# Mutating a minibinder against RecX

The target is the regulatory protein RecX from Marinilabiliaceae.

Target sequence: MDQIRDEVKSALNKAAALCSAGEKSVSDIRTKLEKWDLSTDEMAWIIQTLINERFIDHQRFASFFVKDKFRFNKWGKRKIAFELSRKGIEQDIIQEALQTIDDADYAIVIKEILTVKLRQIKNKDPWQTKSALLRFGTSKGFETDAILQTINKLTNDDSDL

Starting minibinder: STPAEDEEMKELLKHMTKRERELAFETLKPIAIQLAKKVAATGDPSYQKDLDETQNMMRVLAAV

A model of the two together, with the target as the first chain:
């Protein structure tokens, strides 16, 4: 069994502390480790150790990421999935985590963000408004059908007032 | 929009289904026609800005 360098032990402890402070992906930790004086083999050993010790867990990471980005950033599933994929999270884990979003909550958030956007749109005709809302909802990662259905509801809700 | 925001939008649009891209494009097409008429009639920069952004999204949708 090879002797572990003091720098590697220190890096492992620092990385474990980062993981304890908040969920981390392998990608997040690799980015931190690349800034330190470590070999490729030493970084791989640290990452594998963090996985074996459950400091890194992509199922936990994805579940937290979905909840955080949906609740606080108001991202749609497409944007959440895209960002998780960029972090190297496995597609089956991504899809499982997205299923935790309640459908009723999803519809509420779409209506919320489009209502706020609609109120910010001043002195624009219906054509400008529909384009702006569709483009905005798309940029947040929401599905086209859901955006268009919500635009239609906002028109009907305005007529009820 | 910034170049970084445009690249993010392109990546999000690439993950749309074919049906979804077609729905978005066909929704935006008559809007772009109406905005172009308004630009010609008024010269209002607000219409020009929305037209440019509408046409940019249509261009990306058609290319992916």
């Amino acid at each position: 069994m090879d002797q572990i360098r003091d720098e590697v032990k220190s890096a492992l402890n620092k990385a474990a502390a980062l993981c304890s402070a908040g969920e981390k992906s392998v990608s997040d930790i690799r980015t931190k480790l690349e800034k330190w004086d470590l070999s490729t083999d030493e970084m791989a050993w640290i990452i594998q150790t963090l996985i074996n010790e459950r400091f890194i867990d992509h199922q936990r990471f994805a579940s937290f990421f979905v909840k955080d980005k949906f609740r606080f950033n108001k991202w749609g599933k497409r944007k959440i999935a895209f960002e998780l994929s960029r972090k190297g999270i496995e597609q089956d884990i991504i899809q499982e985590a997205l299923q935790t979003i309640d459908d009723a909550d999803y519809a509420i958030v779409i209506k919320e963000i489009l209502t706020v956007k609609l109120r910010q749109i001043k002195n624009k005709d219906p054509w400008q408004t529909k384009s702006a809302l569709l483009r905005f909802g798309t940029s947040k990662g929401f599905e086209t059908d859901a955006i268009l259905q919500t635009i239609n509801k906002l028109t009907n809700d305005d007529s009820d007032l | 929009s910034t170049p970084a925001e445009d690249e993010e939008m392109k990546e999000l649009l690439k993950h749309m289904t074919k049906r979804e891209r077609e729905l978005a494009f066909e929704t935006l097409k008559p809007i772009a026609i109406q905005l172009a008429k308004k630009v010609a009639a008024t010269g209002d920069p607000s219409y020009q800005k929305d037209l440019d952004e509408t046409q940019n999204m249509m261009r990306v949708l058609a290319a992916v």

All structures and outcomes here are computed by a structural model, so they are plausible predictions that no experiment has checked.

## P30K

Q: The starting sequence is our first working design. Its P30, in helix 2, only grazes target W127. Give a verdict on P30K: is predicted binding tighter, looser, or the same?

A: Tighter, and P30K joins the working design. The lysine rests against W127, and binder L13, A24 and T27 gain contacts, although E8 and H15 lose some. Lysine's long chain probably suits the flat tryptophan ring, and removing a proline may also steady the helix.

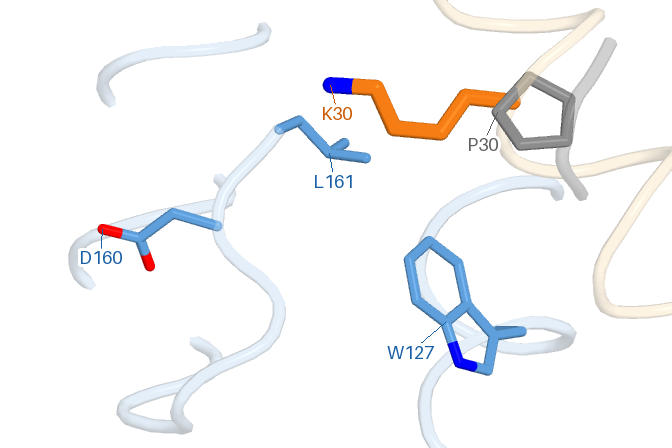
P30K near target W127, D160 and L161, with the old side chain gray, the new one orange and target residues blue. In every panel, a dashed line is a polar contact in that particular model; the discussion ignores those that don't recur across predictions.

## A24L

Q: Binder A24, in helix 2, touches target T144. Does the A24L mutant lose predicted affinity?

A: No, modelled affinity is preserved, and the working design keeps alanine. Leucine reaches target L134 as well as T144. Elsewhere, binder E8 regains a salt bridge to target K79, while binder L13 leaves target T138. The gains and losses may simply cancel.

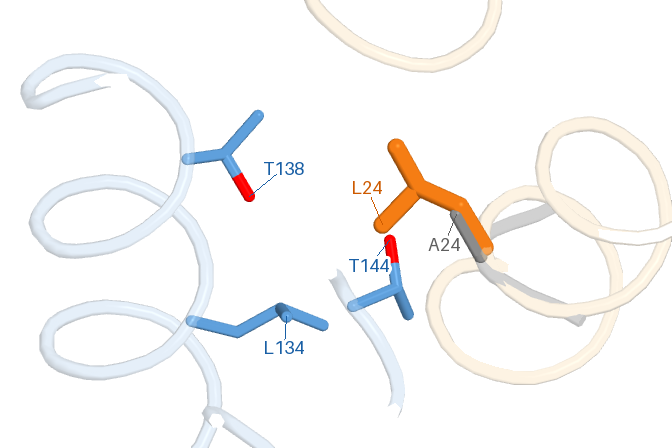
A24L with target L134, T138 and T144.

## S46D

Q: Binder S46, in helix 3, hydrogen-bonds to target Q128. Does S46D give better predicted affinity than the working design has?

A: No, about equal affinity is predicted, so serine stays. Aspartate still bonds to Q128 and adds a salt bridge with target K124, but the backbone hydrogen bond disappears. Exchanging one polar interaction for another seems to bring little net benefit.

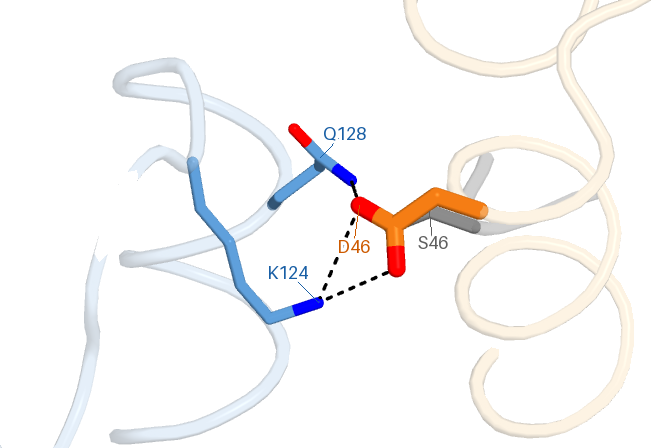
S46D with target K124 and Q128.

## L35I

Q: Binder L35, in helix 2, lies against target W127 and Q128. Assume L35I is introduced. Is binding predicted to drop?

A: No, it is predicted to stay level, and the mutation is set aside. Isoleucine meets the same residues. It matches leucine in size and greasiness, which likely lets it do the same job.

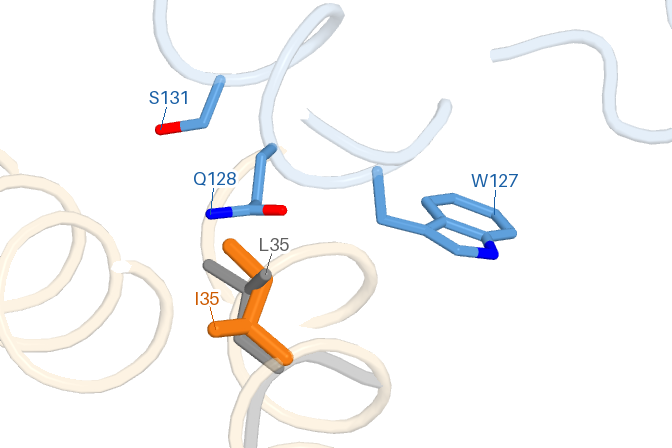
L35I with target W127, Q128 and S131.

## L35Y

Q: L35Y replaces that same leucine, beside target W127 and Q128, with an aromatic residue. What is your verdict on predicted binding: tighter, looser, or the same?

A: Far looser in the model, so leucine remains. Tyrosine still touches W127 and Q128, but binder L13, M16 and A24 lose their contacts with target T138, R78 and T144, respectively. Since isoleucine is tolerated, the larger ring may be too bulky here and shift the binder's whole fit.

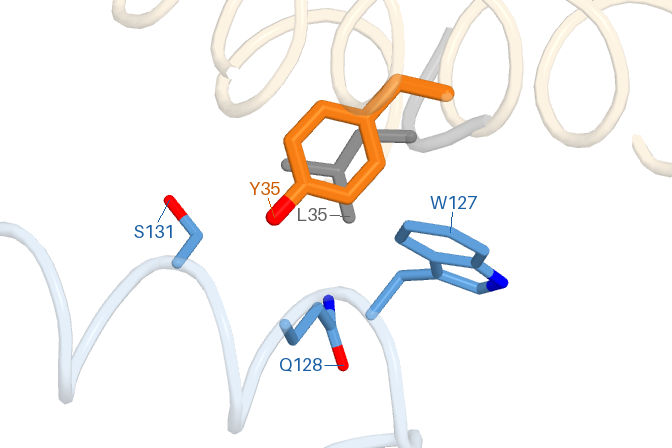
L35Y with target W127, Q128 and S131.

## L28V

Q: Binder L28, in helix 2, makes a hydrophobic contact with target L134. Does the L28V mutant lose affinity in the model?

A: Yes, predicted affinity is lost, and valine is not kept. It hardly reaches L134. Despite some gains elsewhere, binder M9 and M16 lose contacts, and binder E20 loses its hydrogen bond to the backbone of target T144. Valine is probably too short to fill this space.

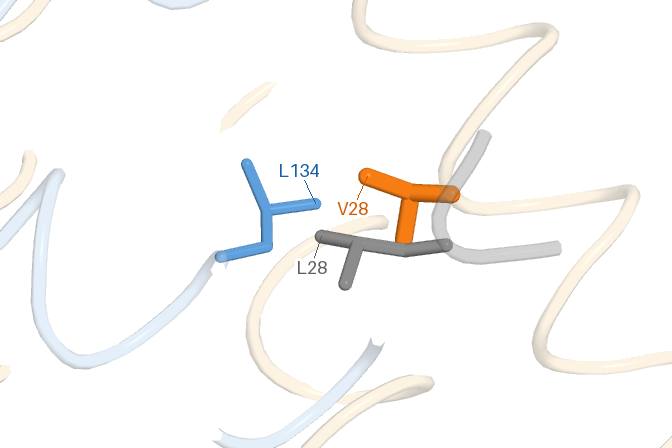
L28V with target L134.

## T27Y

Q: Binder T27, in helix 2, sits among target L134, L148 and L161. Does T27Y improve on the working design's predicted affinity?

A: No, the computed affinity is poorer, and threonine stays. Tyrosine holds on to L134 and L148 but trades L161 for target K130. Binder I31 also parts from L161, and binder A24 from target T144. The ring may crowd a cluster of leucines that suits a smaller residue.

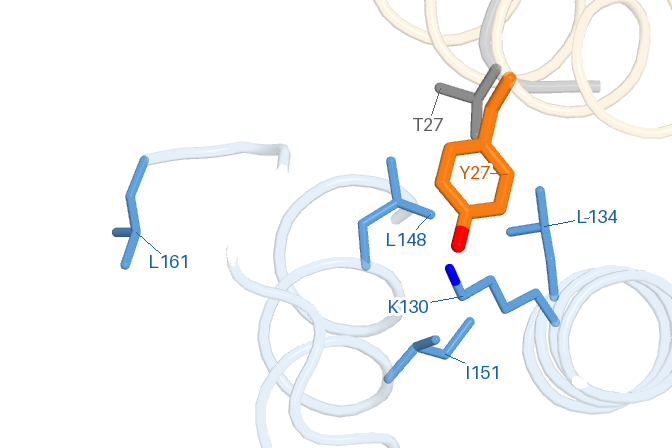
T27Y with target K130, L134, L148, I151 and L161.

## S46T

Q: Suppose S46T adds a methyl group to the helix 3 serine that hydrogen-bonds to target Q128. Is binding predicted to drop?

A: No, it is expected to hold steady, and the working design is unchanged. Threonine makes the same hydrogen bonds. Serine, aspartate and threonine all fare alike, which suggests that a small polar partner for Q128 is enough.

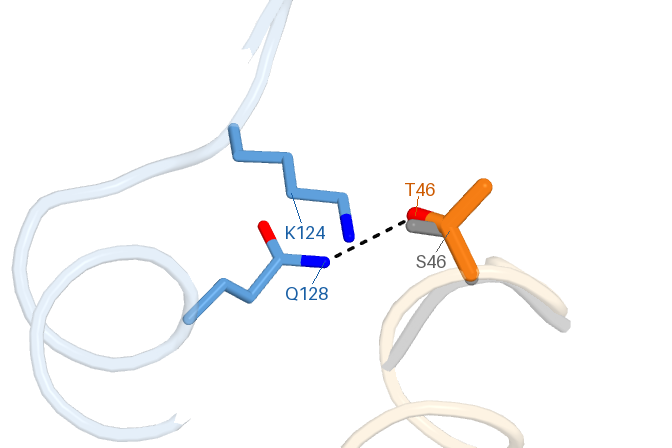
S46T with target K124 and Q128.

## E8A

Q: Binder E8, in helix 1, has no lasting contact with the target in the working design. Give a verdict on E8A: tighter, looser, or the same predicted binding?

A: Looser, so glutamate is retained. Alanine makes no stable contact either. Binder H15 gains target F82, while binder L13 and A24 lose target T138 and T144. Direct contacts do not explain the result, though the negative charge might help at a distance, near target K79 and R86.

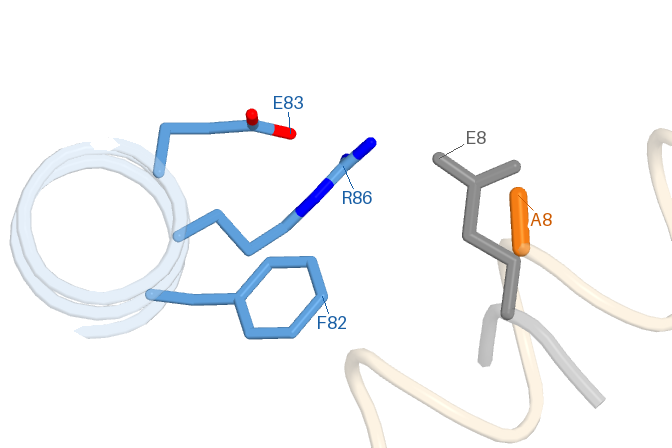
E8A with target F82, E83 and R86.

## E53Q

Q: Binder E53, in helix 3, lies along target R135 and forms a salt bridge with it. Does the E53Q mutant lose predicted affinity?

A: No, affinity is preserved in the model, and the mutation is not carried forward. Glutamine stays against R135, with a hydrogen bond in place of the salt bridge. A neutral polar partner apparently serves this arginine about as well as a charged one.

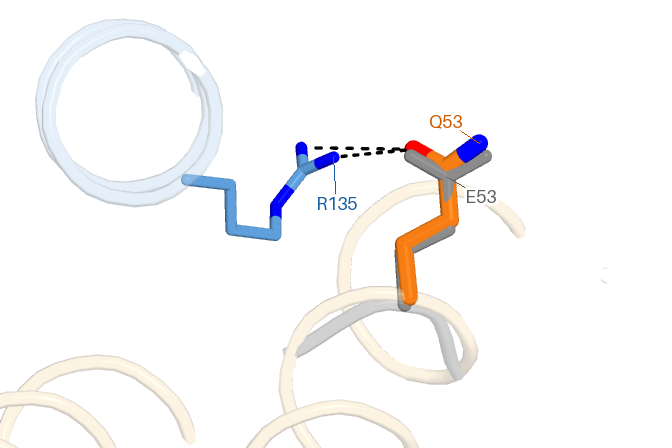
E53Q with target R135.

## E8W

Q: E8W puts a large ring in place of the helix 1 glutamate, which lacks a consistent target partner. Does it give better predicted affinity than the working design has?

A: No, poorer affinity is predicted, and E8 stays. The tryptophan meets target F82, as does binder H15, but binder L13 and A24 lose the same contacts as with E8A. Both a small and a large neutral residue fall short, so the loss of glutamate itself may be the cause.

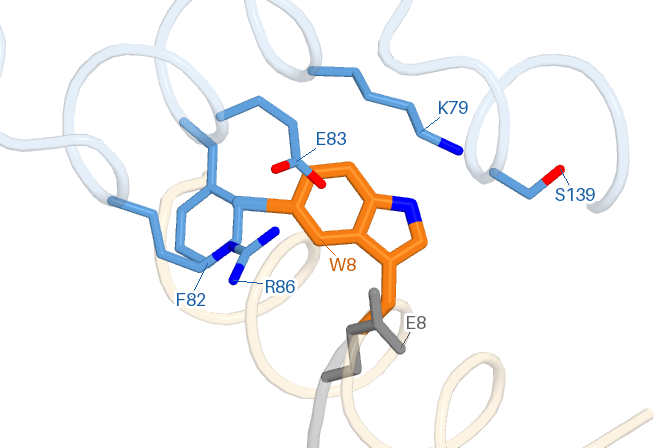
E8W with target K79, F82, E83, R86 and S139.

## M16F

Q: Binder M16, in the loop between helices 1 and 2, touches target R78. Assume M16F is introduced. Is binding predicted to drop?

A: No, it is predicted to rise, and M16F joins P30K in the working design. Phenylalanine keeps R78 and extends to target T138, G141 and F142. Binder H15 regains target F82 and binder E20 resettles against target E143 and T144, while binder L12 and L13 give up contacts. The rigid ring probably fills this largely uncharged patch more fully than flexible methionine does.

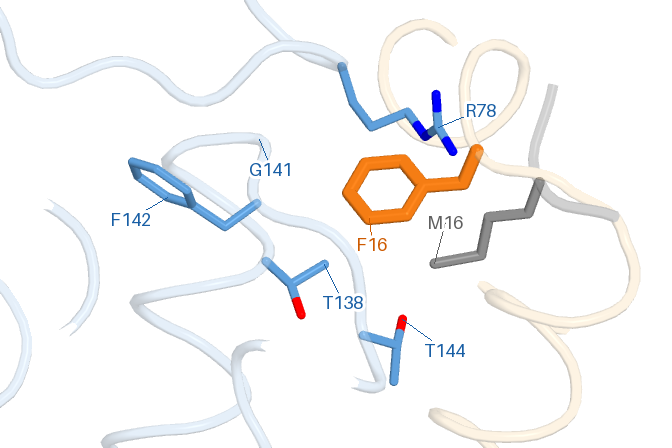
M16F with target R78, T138, G141, F142 and T144.

## L12D

Q: Binder L12, in helix 1, nestles against target K79, F82 and S139. Your verdict on L12D: is modelled binding tighter, looser, or the same?

A: Looser, so leucine is kept. Aspartate forms a salt bridge with K79 and still touches F82, but it loses S139 and sits close to the negative target E83. Binder E8, which in the updated working design meets F82 and pairs with target R86, loses those interactions. Charge repulsion and lost hydrophobic surface likely outweigh the new bridge.

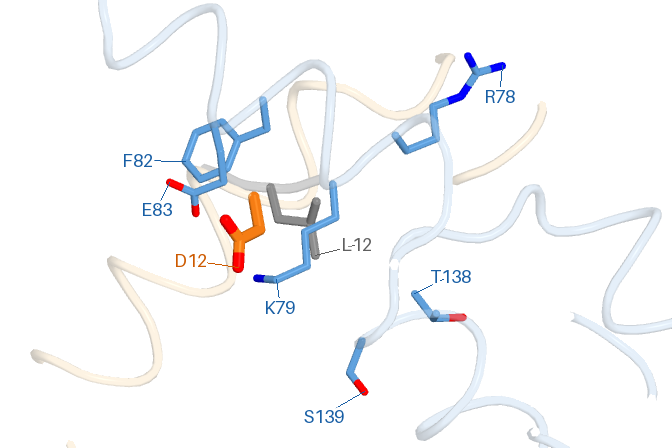
L12D with target R78, K79, F82, E83, T138 and S139.

## T54W

Q: Binder T54, in helix 3, hydrogen-bonds to target S131. Is the T54W mutant expected to lose affinity?

A: Yes, predicted affinity falls, and threonine remains. Tryptophan spreads over target S131, A132 and R135 without that hydrogen bond. Binder S46 also loses a hydrogen bond to target Q128, and binder D50 its salt bridge with R135. The added bulk seems to disrupt the polar network along helix 3.

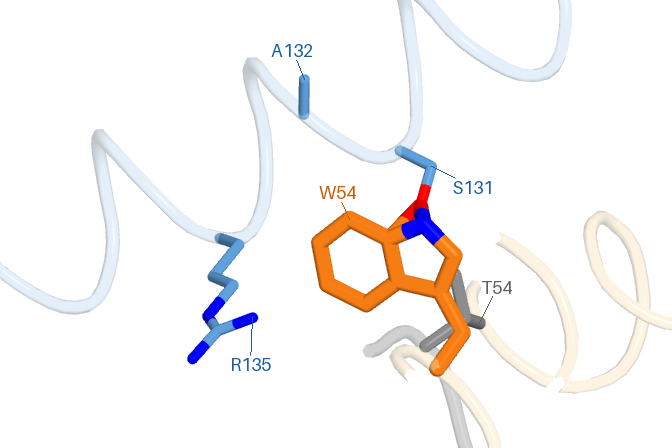
T54W with target S131, A132 and R135.

## L28F

Q: L28F enlarges the helix 2 leucine that contacts target L134. Does it raise predicted affinity above that of the working design?

A: No, the two are predicted to be about equal, so leucine stays. Phenylalanine keeps L134 and adds target R135. Taken with L28V, this suggests that the side chain must be long enough to reach L134, and that further bulk adds little.

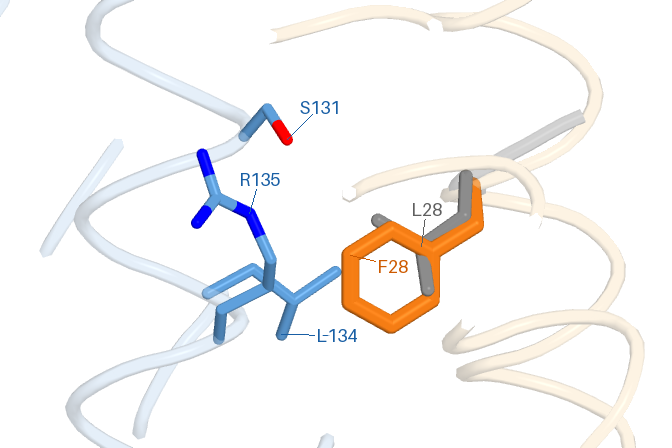
L28F with target S131, L134 and R135.

## Y47T

Q: Binder Y47, in helix 3, leans on target D125 and Q128 and hydrogen-bonds to D125. If Y47T is introduced, is binding predicted to drop?

A: No, it is predicted to stay level, and the working design keeps tyrosine. Threonine gives up D125 and hydrogen-bonds to Q128 instead. That bond may make up for the missing ring.

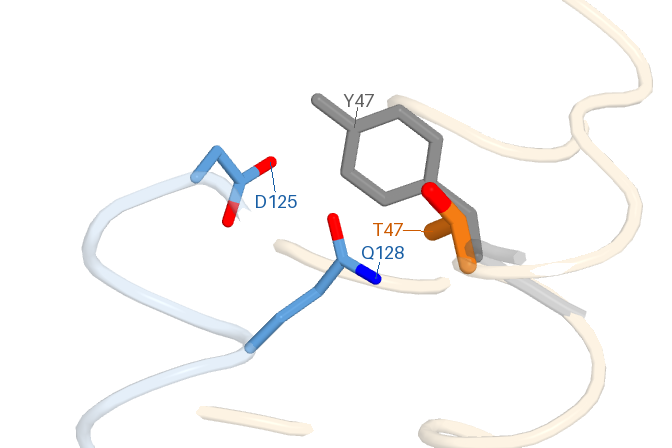
Y47T with target D125 and Q128.

## P30K/M16F

The best design overall carries P30K/M16F. It is predicted to bind far better than the starting design, and its interface is modelled with confidence.

Final sequence: STPAEDEEMKELLKHFTKRERELAFETLKKIAIQLAKKVAATGDPSYQKDLDETQNMMRVLAAV

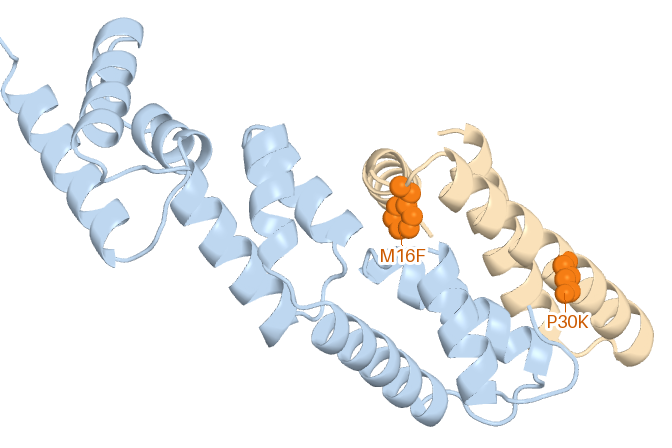
The whole complex, with the target pale blue, the binder pale orange and the P30K/M16F side chains as orange spheres.

## What RecX wants from a binder

The predictions favor a mostly hydrophobic face on binder helix 2, where L23, T27, L28, I31 and L35 cover a surface that includes target W127, L134, T144 and L148. Binder position 28 does best with at least leucine's reach, position 35 with leucine or isoleucine, and position 27 with compact threonine over tyrosine. Lysine is preferred to proline at binder position 30, beside target W127.

In the binder's loop, the predictions favor phenylalanine at position 16, against target R78, T138, G141 and F142, while binder E20 nearby pairs with R78. Helix 1 fares better with a hydrophobic residue at position 12, facing target K79 and F82, and with glutamate at position 8.

Along helix 3, the favored contacts are largely polar: binder S46, D50, E53 and T54 engage target K124, Q128, S131 and R135. Binder positions 46, 47 and 53 accept other hydrogen-bonding residues with little predicted change.

The changes to avoid, by these predictions, are large rings at binder positions 27, 54 and especially 35, a shorter side chain at 28, a negative charge at 12, and alanine or tryptophan at 8. An added contact or salt bridge is no guarantee of better predicted binding, so weigh it against what the rest of the interface gives up.